# Substitutions in a minibinder against an AraC family ligand binding domain

The starting design was a helical minibinder of 63 residues, modelled against an AraC family ligand binding domain-containing protein from Pseudomonadota. Nothing was measured in the lab: a structure prediction model supplied every structure and judged every effect.

Target sequence: MRNVRIDDIDHVTRAVIAIGTDYPPGHLLPMHSHRRAQLLCGATGVMHVFTQQGNWVVPPQHAVWLPPQMPHAVRMVGVTTRSLYLEPGALPAERPQVCQVVSVTPLMRQLLMAAADMPLE

Starting binder sequence: NSILDFLPYIVLLLGKDTLRRIFTSVPRKDLEEAERVLEEAKKTSPHPRELQNIIELIKEVMQ

The binder's first helix lay across a largely hydrophobic surface. Its I3 and F6 faced target strand residues, including L39, W65 and V102, while its I10 sat between the target's L84 and the helical M108, L111, L112 and A115. Binder Y9 hydrogen bonded to the backbone of target A90, and binder L13 touched target V16. Further along, binder L14, I22, F23, V26 and D30 covered the target helix from L107 to A115.

Each design was built on and compared with the current lead, initially the starting design. All substitutions were in the binder.

## 1. F6E+I22S

The predicted effect of F6E+I22S was strongly negative. In the binder's first helix, E6 still touched the target's L39 and W65 and formed a salt bridge with its R95, but it put a charge where an aromatic ring had been. In the second helix, S22 only grazed target Q110 and L111, against which isoleucine had packed. Either change could have been costly, and both were dropped.

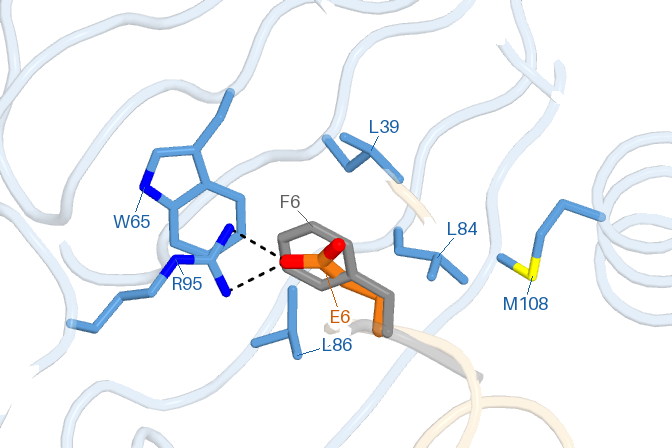
F6E near target L39, W65, L84 and R95, with the old side chain gray, the new one orange and target residues blue. These views use one predicted model apiece and draw its polar contacts as dashes; the text goes by what most predictions agree on, which may be fewer bonds.

## 2. I10E

I10E was predicted to be highly deleterious. The glutamate remained among the target's L84, L111 and L112 but lost its M108 and A115. A carboxylate sheds water at a high price, and these nonpolar neighbors probably offered nothing in return.

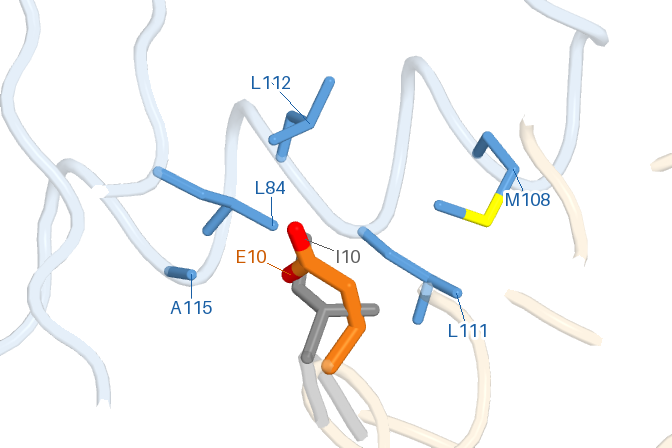
I10E among target L84, M108, L111, L112 and A115.

## 3. F6A

F6A brought a large predicted loss. Phenylalanine had rested on the target's L39 and W65, whereas with alanine the binder could not be placed with confidence. The ring therefore appeared to be an anchor that a methyl group could not replace.

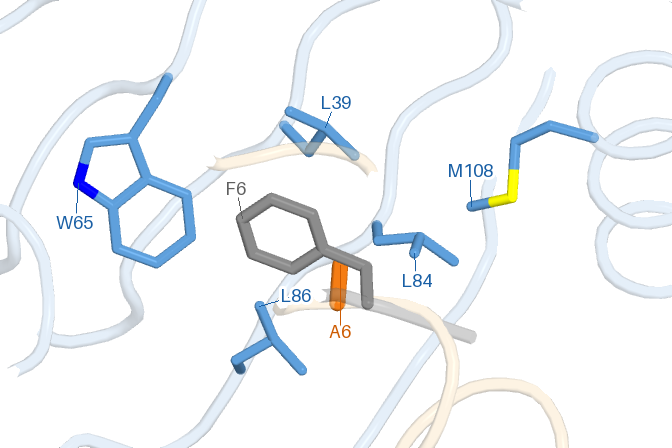
F6A beside target L39, W65, L84 and L86.

## 4. N1F+L13Q

For N1F+L13Q, the predicted effect was negative. At the binder's N terminus, F1 packed against target W65, P96 and V102, where asparagine had made little contact. Binder Q13 traded nonpolar contact with target V16 for hydrogen bonds to that residue's backbone and to target R14. Meanwhile binder Y9 and V10's counterpart in this design, I10, lost some packing. The pair was not kept, and its effects could not be separated here.

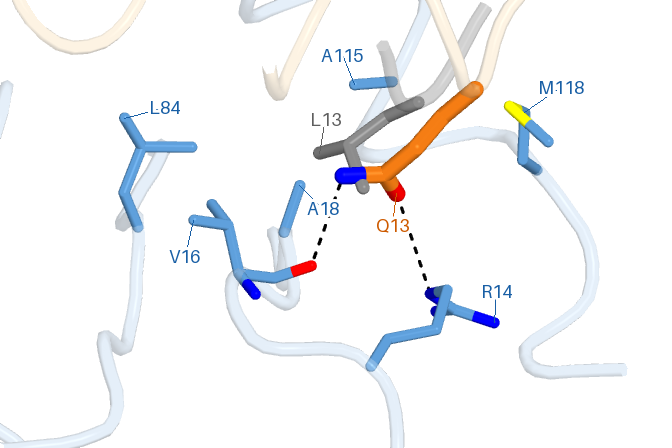
L13Q near target R14, V16 and M118.

## 5. I3E+L14K

A predicted loss followed from I3E+L14K. Binder E3 hydrogen bonded to target T105 and kept M108, but left L39 and the V102 to V104 stretch. In the loop after the first helix, K14 hydrogen bonded to the backbone of target A114 but lost L111. The new polar contacts apparently did not compensate, though neither substitution could be singled out.

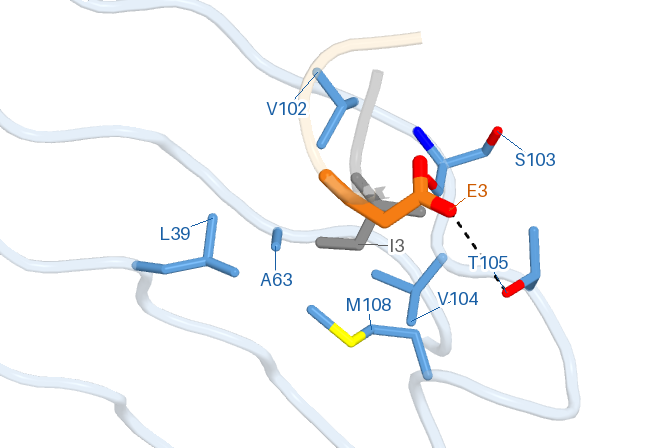
I3E near target L39, V102, T105 and M108.

## 6. L13W

L13W was predicted to be deleterious. Leucine had touched only the target's V16, while tryptophan reached its R14, I17, A18, A115 and M118. However, binder Y9 lost target L86 and binder I10 lost target A115, suggesting that the bulky ring disturbed the seating of the helix.

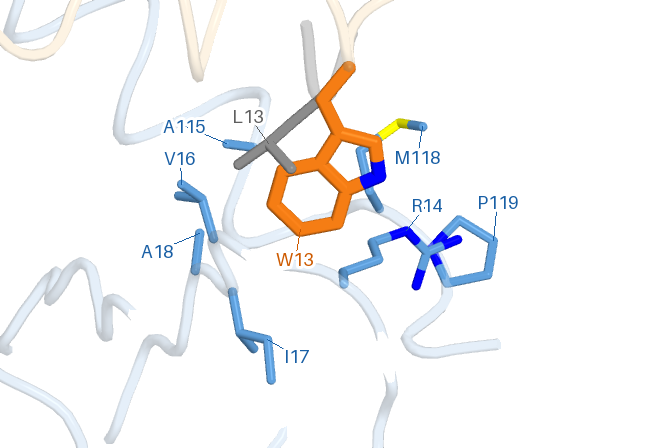
L13W near target R14, V16, I17, A18, A115 and M118.

## 7. K29E

K29E was predicted to be neutral and was not kept. Neither side chain at this third-helix position made lasting contact with the target, which probably explains why reversing the charge mattered so little.

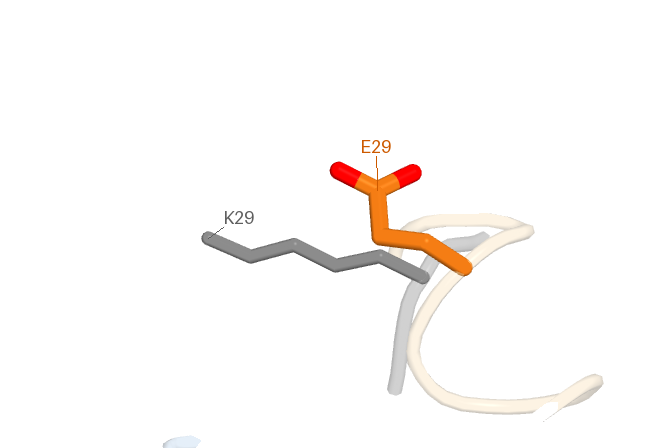
K29E, with no target residue close enough to be drawn.

## 8. I3L+V26M

I3L+V26M gave a large predicted loss. Of isoleucine's target partners, L3 retained only V102, and binder M26 lay against target Q110 instead of L107. The whole binder shifted, pulling its F6 off target L39 and its Y9 off target V16 and L86. Both substitutions preserved hydrophobicity, so side-chain shape at one or both positions was a likely cause.

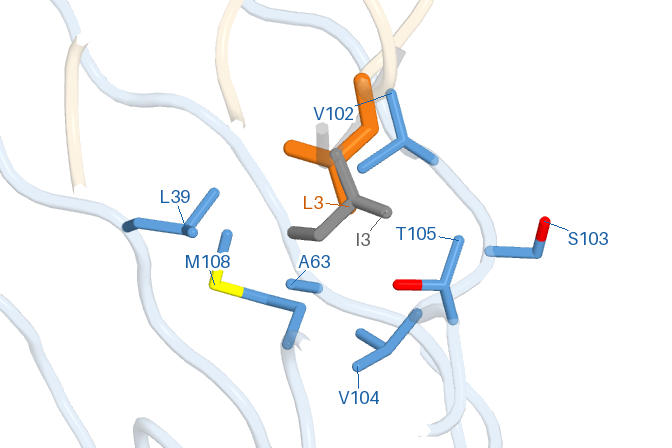
I3L near target L39, V102, V104 and M108.

## 9. S25E

The predicted effect of S25E was positive, and this design became the current lead. Neither serine nor glutamate held a contact with the target, and the only addition was binder N1 against target P96. The contacts did not clearly explain the gain.

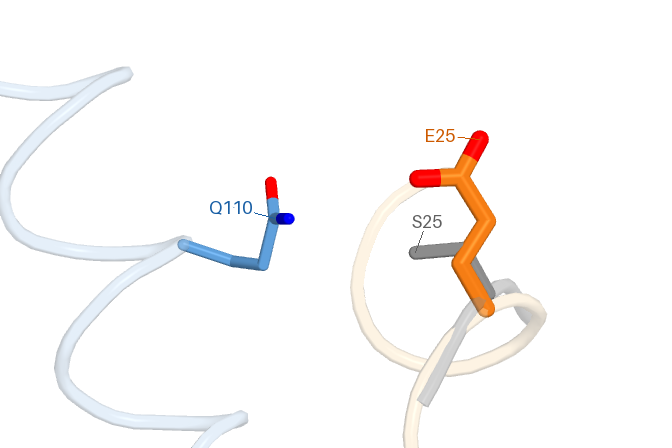
S25E with target Q110.

## 10. I3N

With I3N, the predicted effect was negligible, and the current lead stood. Asparagine touched target S103 in place of L39, V102 and M108, and binder L7 also lost target M108. Despite its many contacts, the isoleucine thus seemed dispensable.

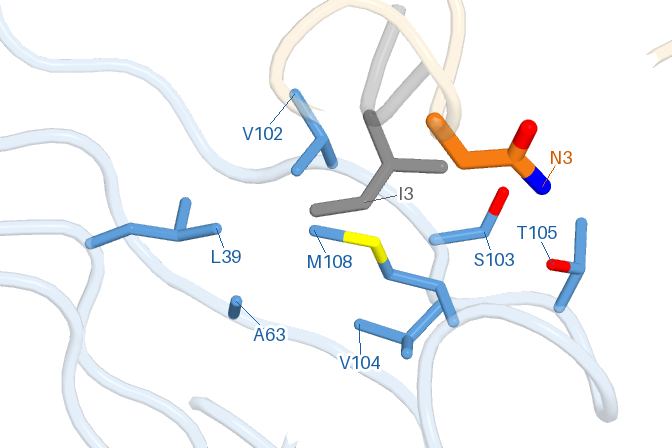
I3N near target L39, V102, S103 and M108.

## 11. L13Y

L13Y resulted in a predicted loss. Tyrosine kept the target's V16, spread over its R14, I17, A18, A115 and M118, and hydrogen bonded to the A18 backbone. As with tryptophan, touching more of the target did not help, perhaps because a rigid ring fitted this site less well than leucine.

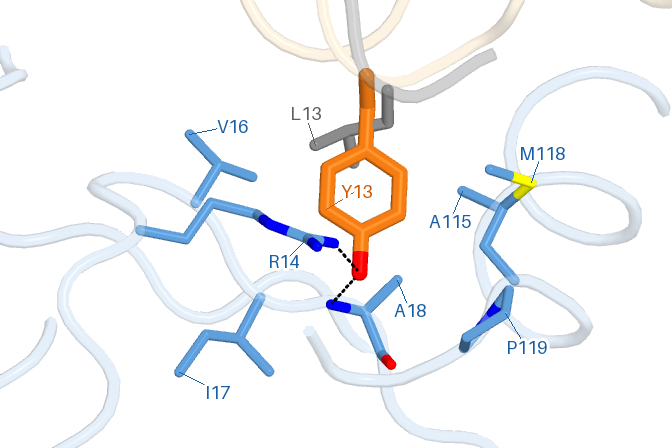
L13Y near target R14, V16, I17, A18, A115 and M118.

## 12. L13H

L13H was predicted to be deleterious. Histidine still packed against target V16 and added a hydrogen bond to its backbone, while binder N1 lost target P96. Since this smaller ring also fared poorly, bulk alone seemed not to account for the preference at position 13.

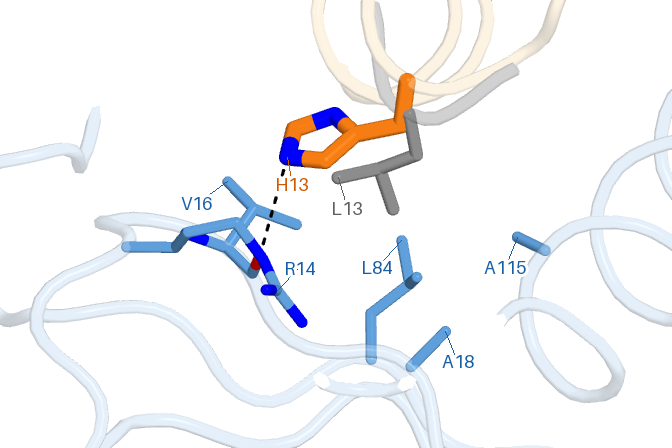
L13H near target R14, V16 and A18.

## 13. L13Q

On its own, L13Q had a negative predicted effect. Glutamine hydrogen bonded to the backbone of target V16 but gave up leucine's packing there. It might therefore have sufficed for the loss in design 4. Taken together, the variants suggested that this position suited a moderate aliphatic side chain better than a polar or aromatic one.

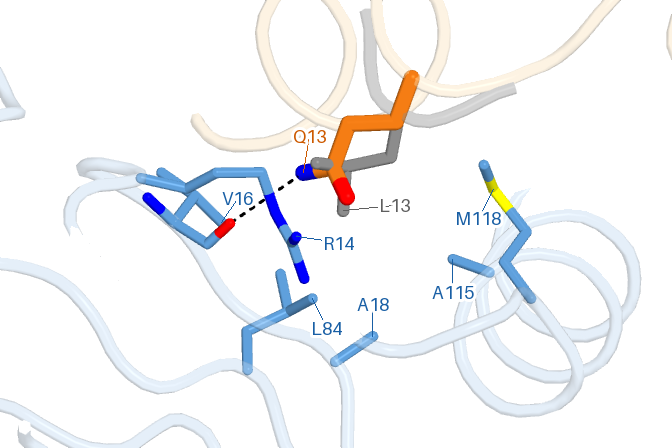
L13Q beside target R14, V16, A18 and A115.

## 14. L19Y

The predicted effect of L19Y was negative. In the binder's second helix, tyrosine packed against target L111, which leucine had only brushed. Binder I10 lost target A115, however, so the ring may have gained its contact at the expense of the first helix's fit.

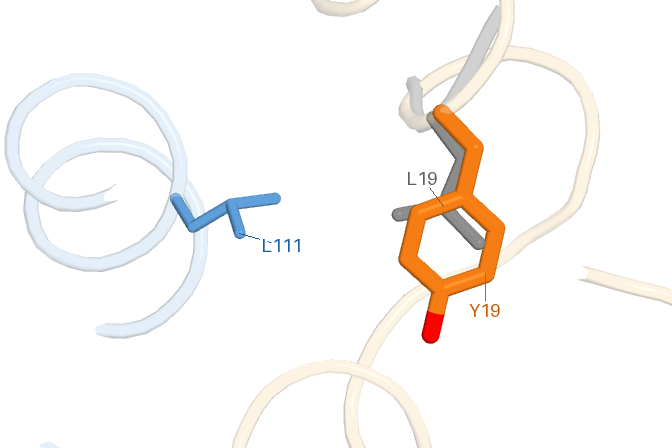
L19Y beside target L111.

## 15. G15P

G15P was predicted to be beneficial and joined S25E in the current lead. Glycine had made no consistent contact from the loop between the first two helices, whereas proline packed against target M118. Proline also restricts the backbone and may have steadied the turn. Elsewhere, binder D5 gained a salt bridge with target R95, and binder Y9 moved from target L86 to L91, so the benefit need not have been purely local.

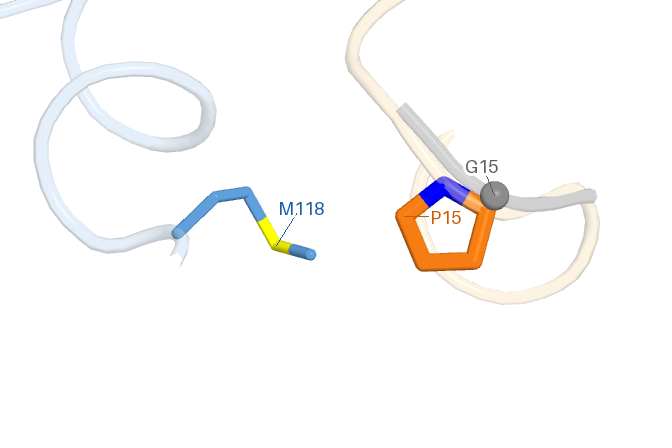
G15P beside target M118.

## 16. V26S

V26S led to a predicted loss. Valine had packed against target L107, which serine scarcely reached, and the neighboring binder P27 lost target P106. A small polar group probably covered this hydrophobic end of the target helix too poorly.

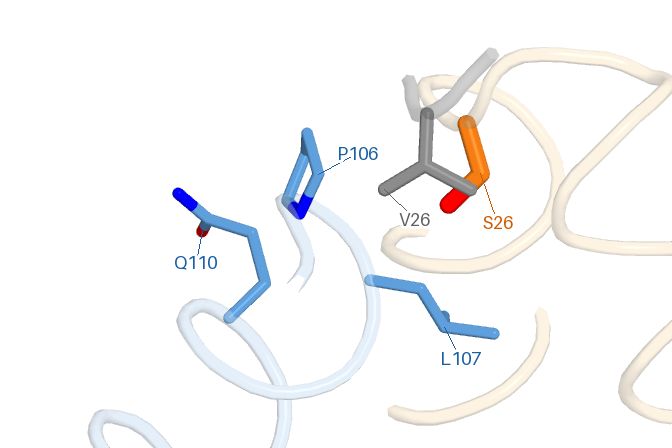
V26S near target P106, L107 and Q110.

## 17. F6M+F23I

F6M+F23I was predicted to be strongly deleterious. Binder M6 touched target W65, L84 and L86 but lost L39, and binder I23 no longer held the contact that phenylalanine had made with target L107. Removing the two rings plausibly loosened both patches, although their separate shares were unknown.

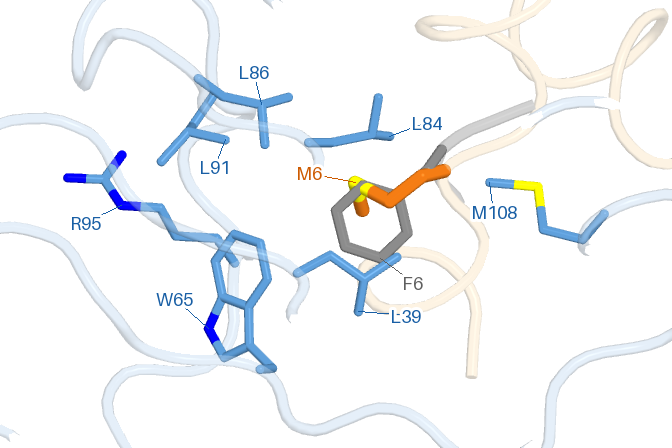
F6M among target L39, W65, L84 and L86.

## 18. N1M+I10V

N1M+I10V produced a predicted gain, and both substitutions entered the current lead. Asparagine had touched only target Q100, while methionine also lay against W65, P96 and V102. Binder V10 gave up target A115 but stayed among L84, M108, L111 and L112, preserving the nonpolar character that glutamate had removed. Binder F6, Y9 and L13 picked up target L84, L86 and V16, respectively, while the salt bridge to target R95 disappeared. The helix may have settled more snugly, but neither substitution could be credited alone.

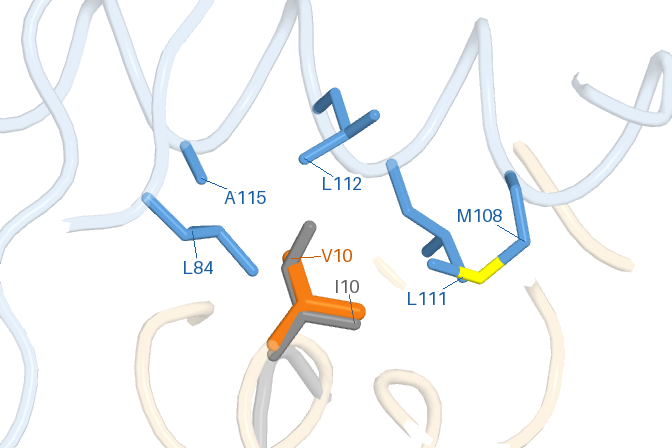
I10V among target L84, M108, L111, L112 and A115.

## 19. I3V

I3V made no appreciable predicted difference and was not carried forward. The shorter valine kept target V104 and M108 but lost L39 and V102. This agreed with the tolerance already seen for asparagine.

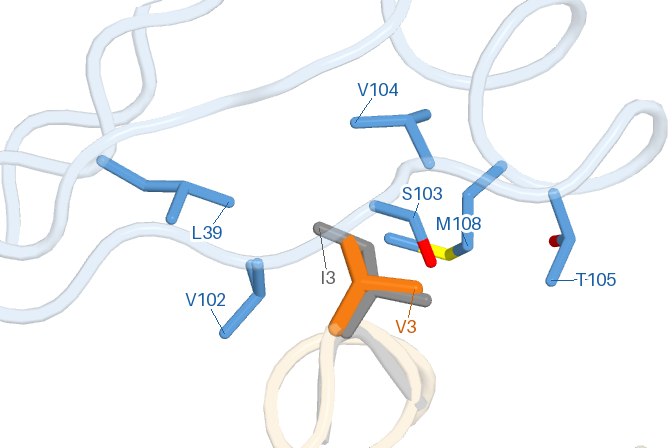
I3V near target L39, V102, V104 and M108.

## The final design and the target's preferences

Design 18 was the best overall, carrying N1M+I10V+G15P+S25E. Its interface was modelled with confidence and represented a large predicted gain over the starting design.

Final binder sequence: MSILDFLPYVVLLLPKDTLRRIFTEVPRKDLEEAERVLEEAKKTSPHPRELQNIIELIKEVMQ

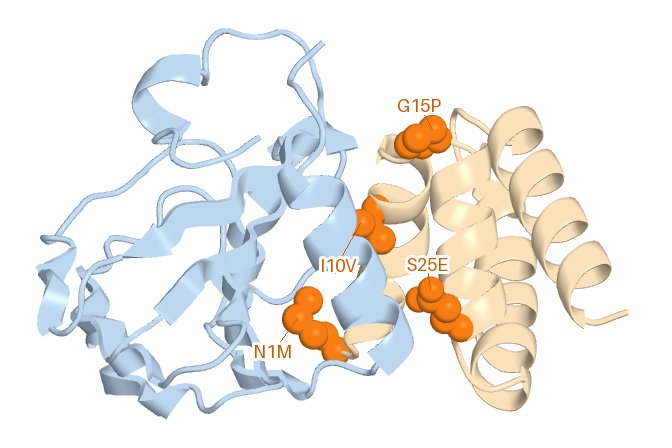
The final complex, with the target pale blue, the binder pale orange and side chains that differ from the start as orange spheres.

The predictions favored a hydrophobic first helix, with phenylalanine at binder position 6 against target L39 and W65, and a branched nonpolar residue at position 10 among target L84, M108, L111 and L112. Leucine was preferred at position 13, beside target V16, and valine over serine at position 26, on target L107. Proline was favored at position 15 and, for unclear reasons, glutamate at 25. Methionine at position 1 was supported only together with valine at 10. Binder L14, I22 and F23 covered the target helix and appeared worth retaining, though each was changed only as part of a pair. Positions 3 and 29 tolerated the single substitutions tried.

The predictions argued against removing the ring at position 6, placing a negative charge at 10, using polar or aromatic residues at 13, and introducing tyrosine at 19. On this target they favored well-fitted nonpolar side chains over extra bulk or added hydrogen bonds.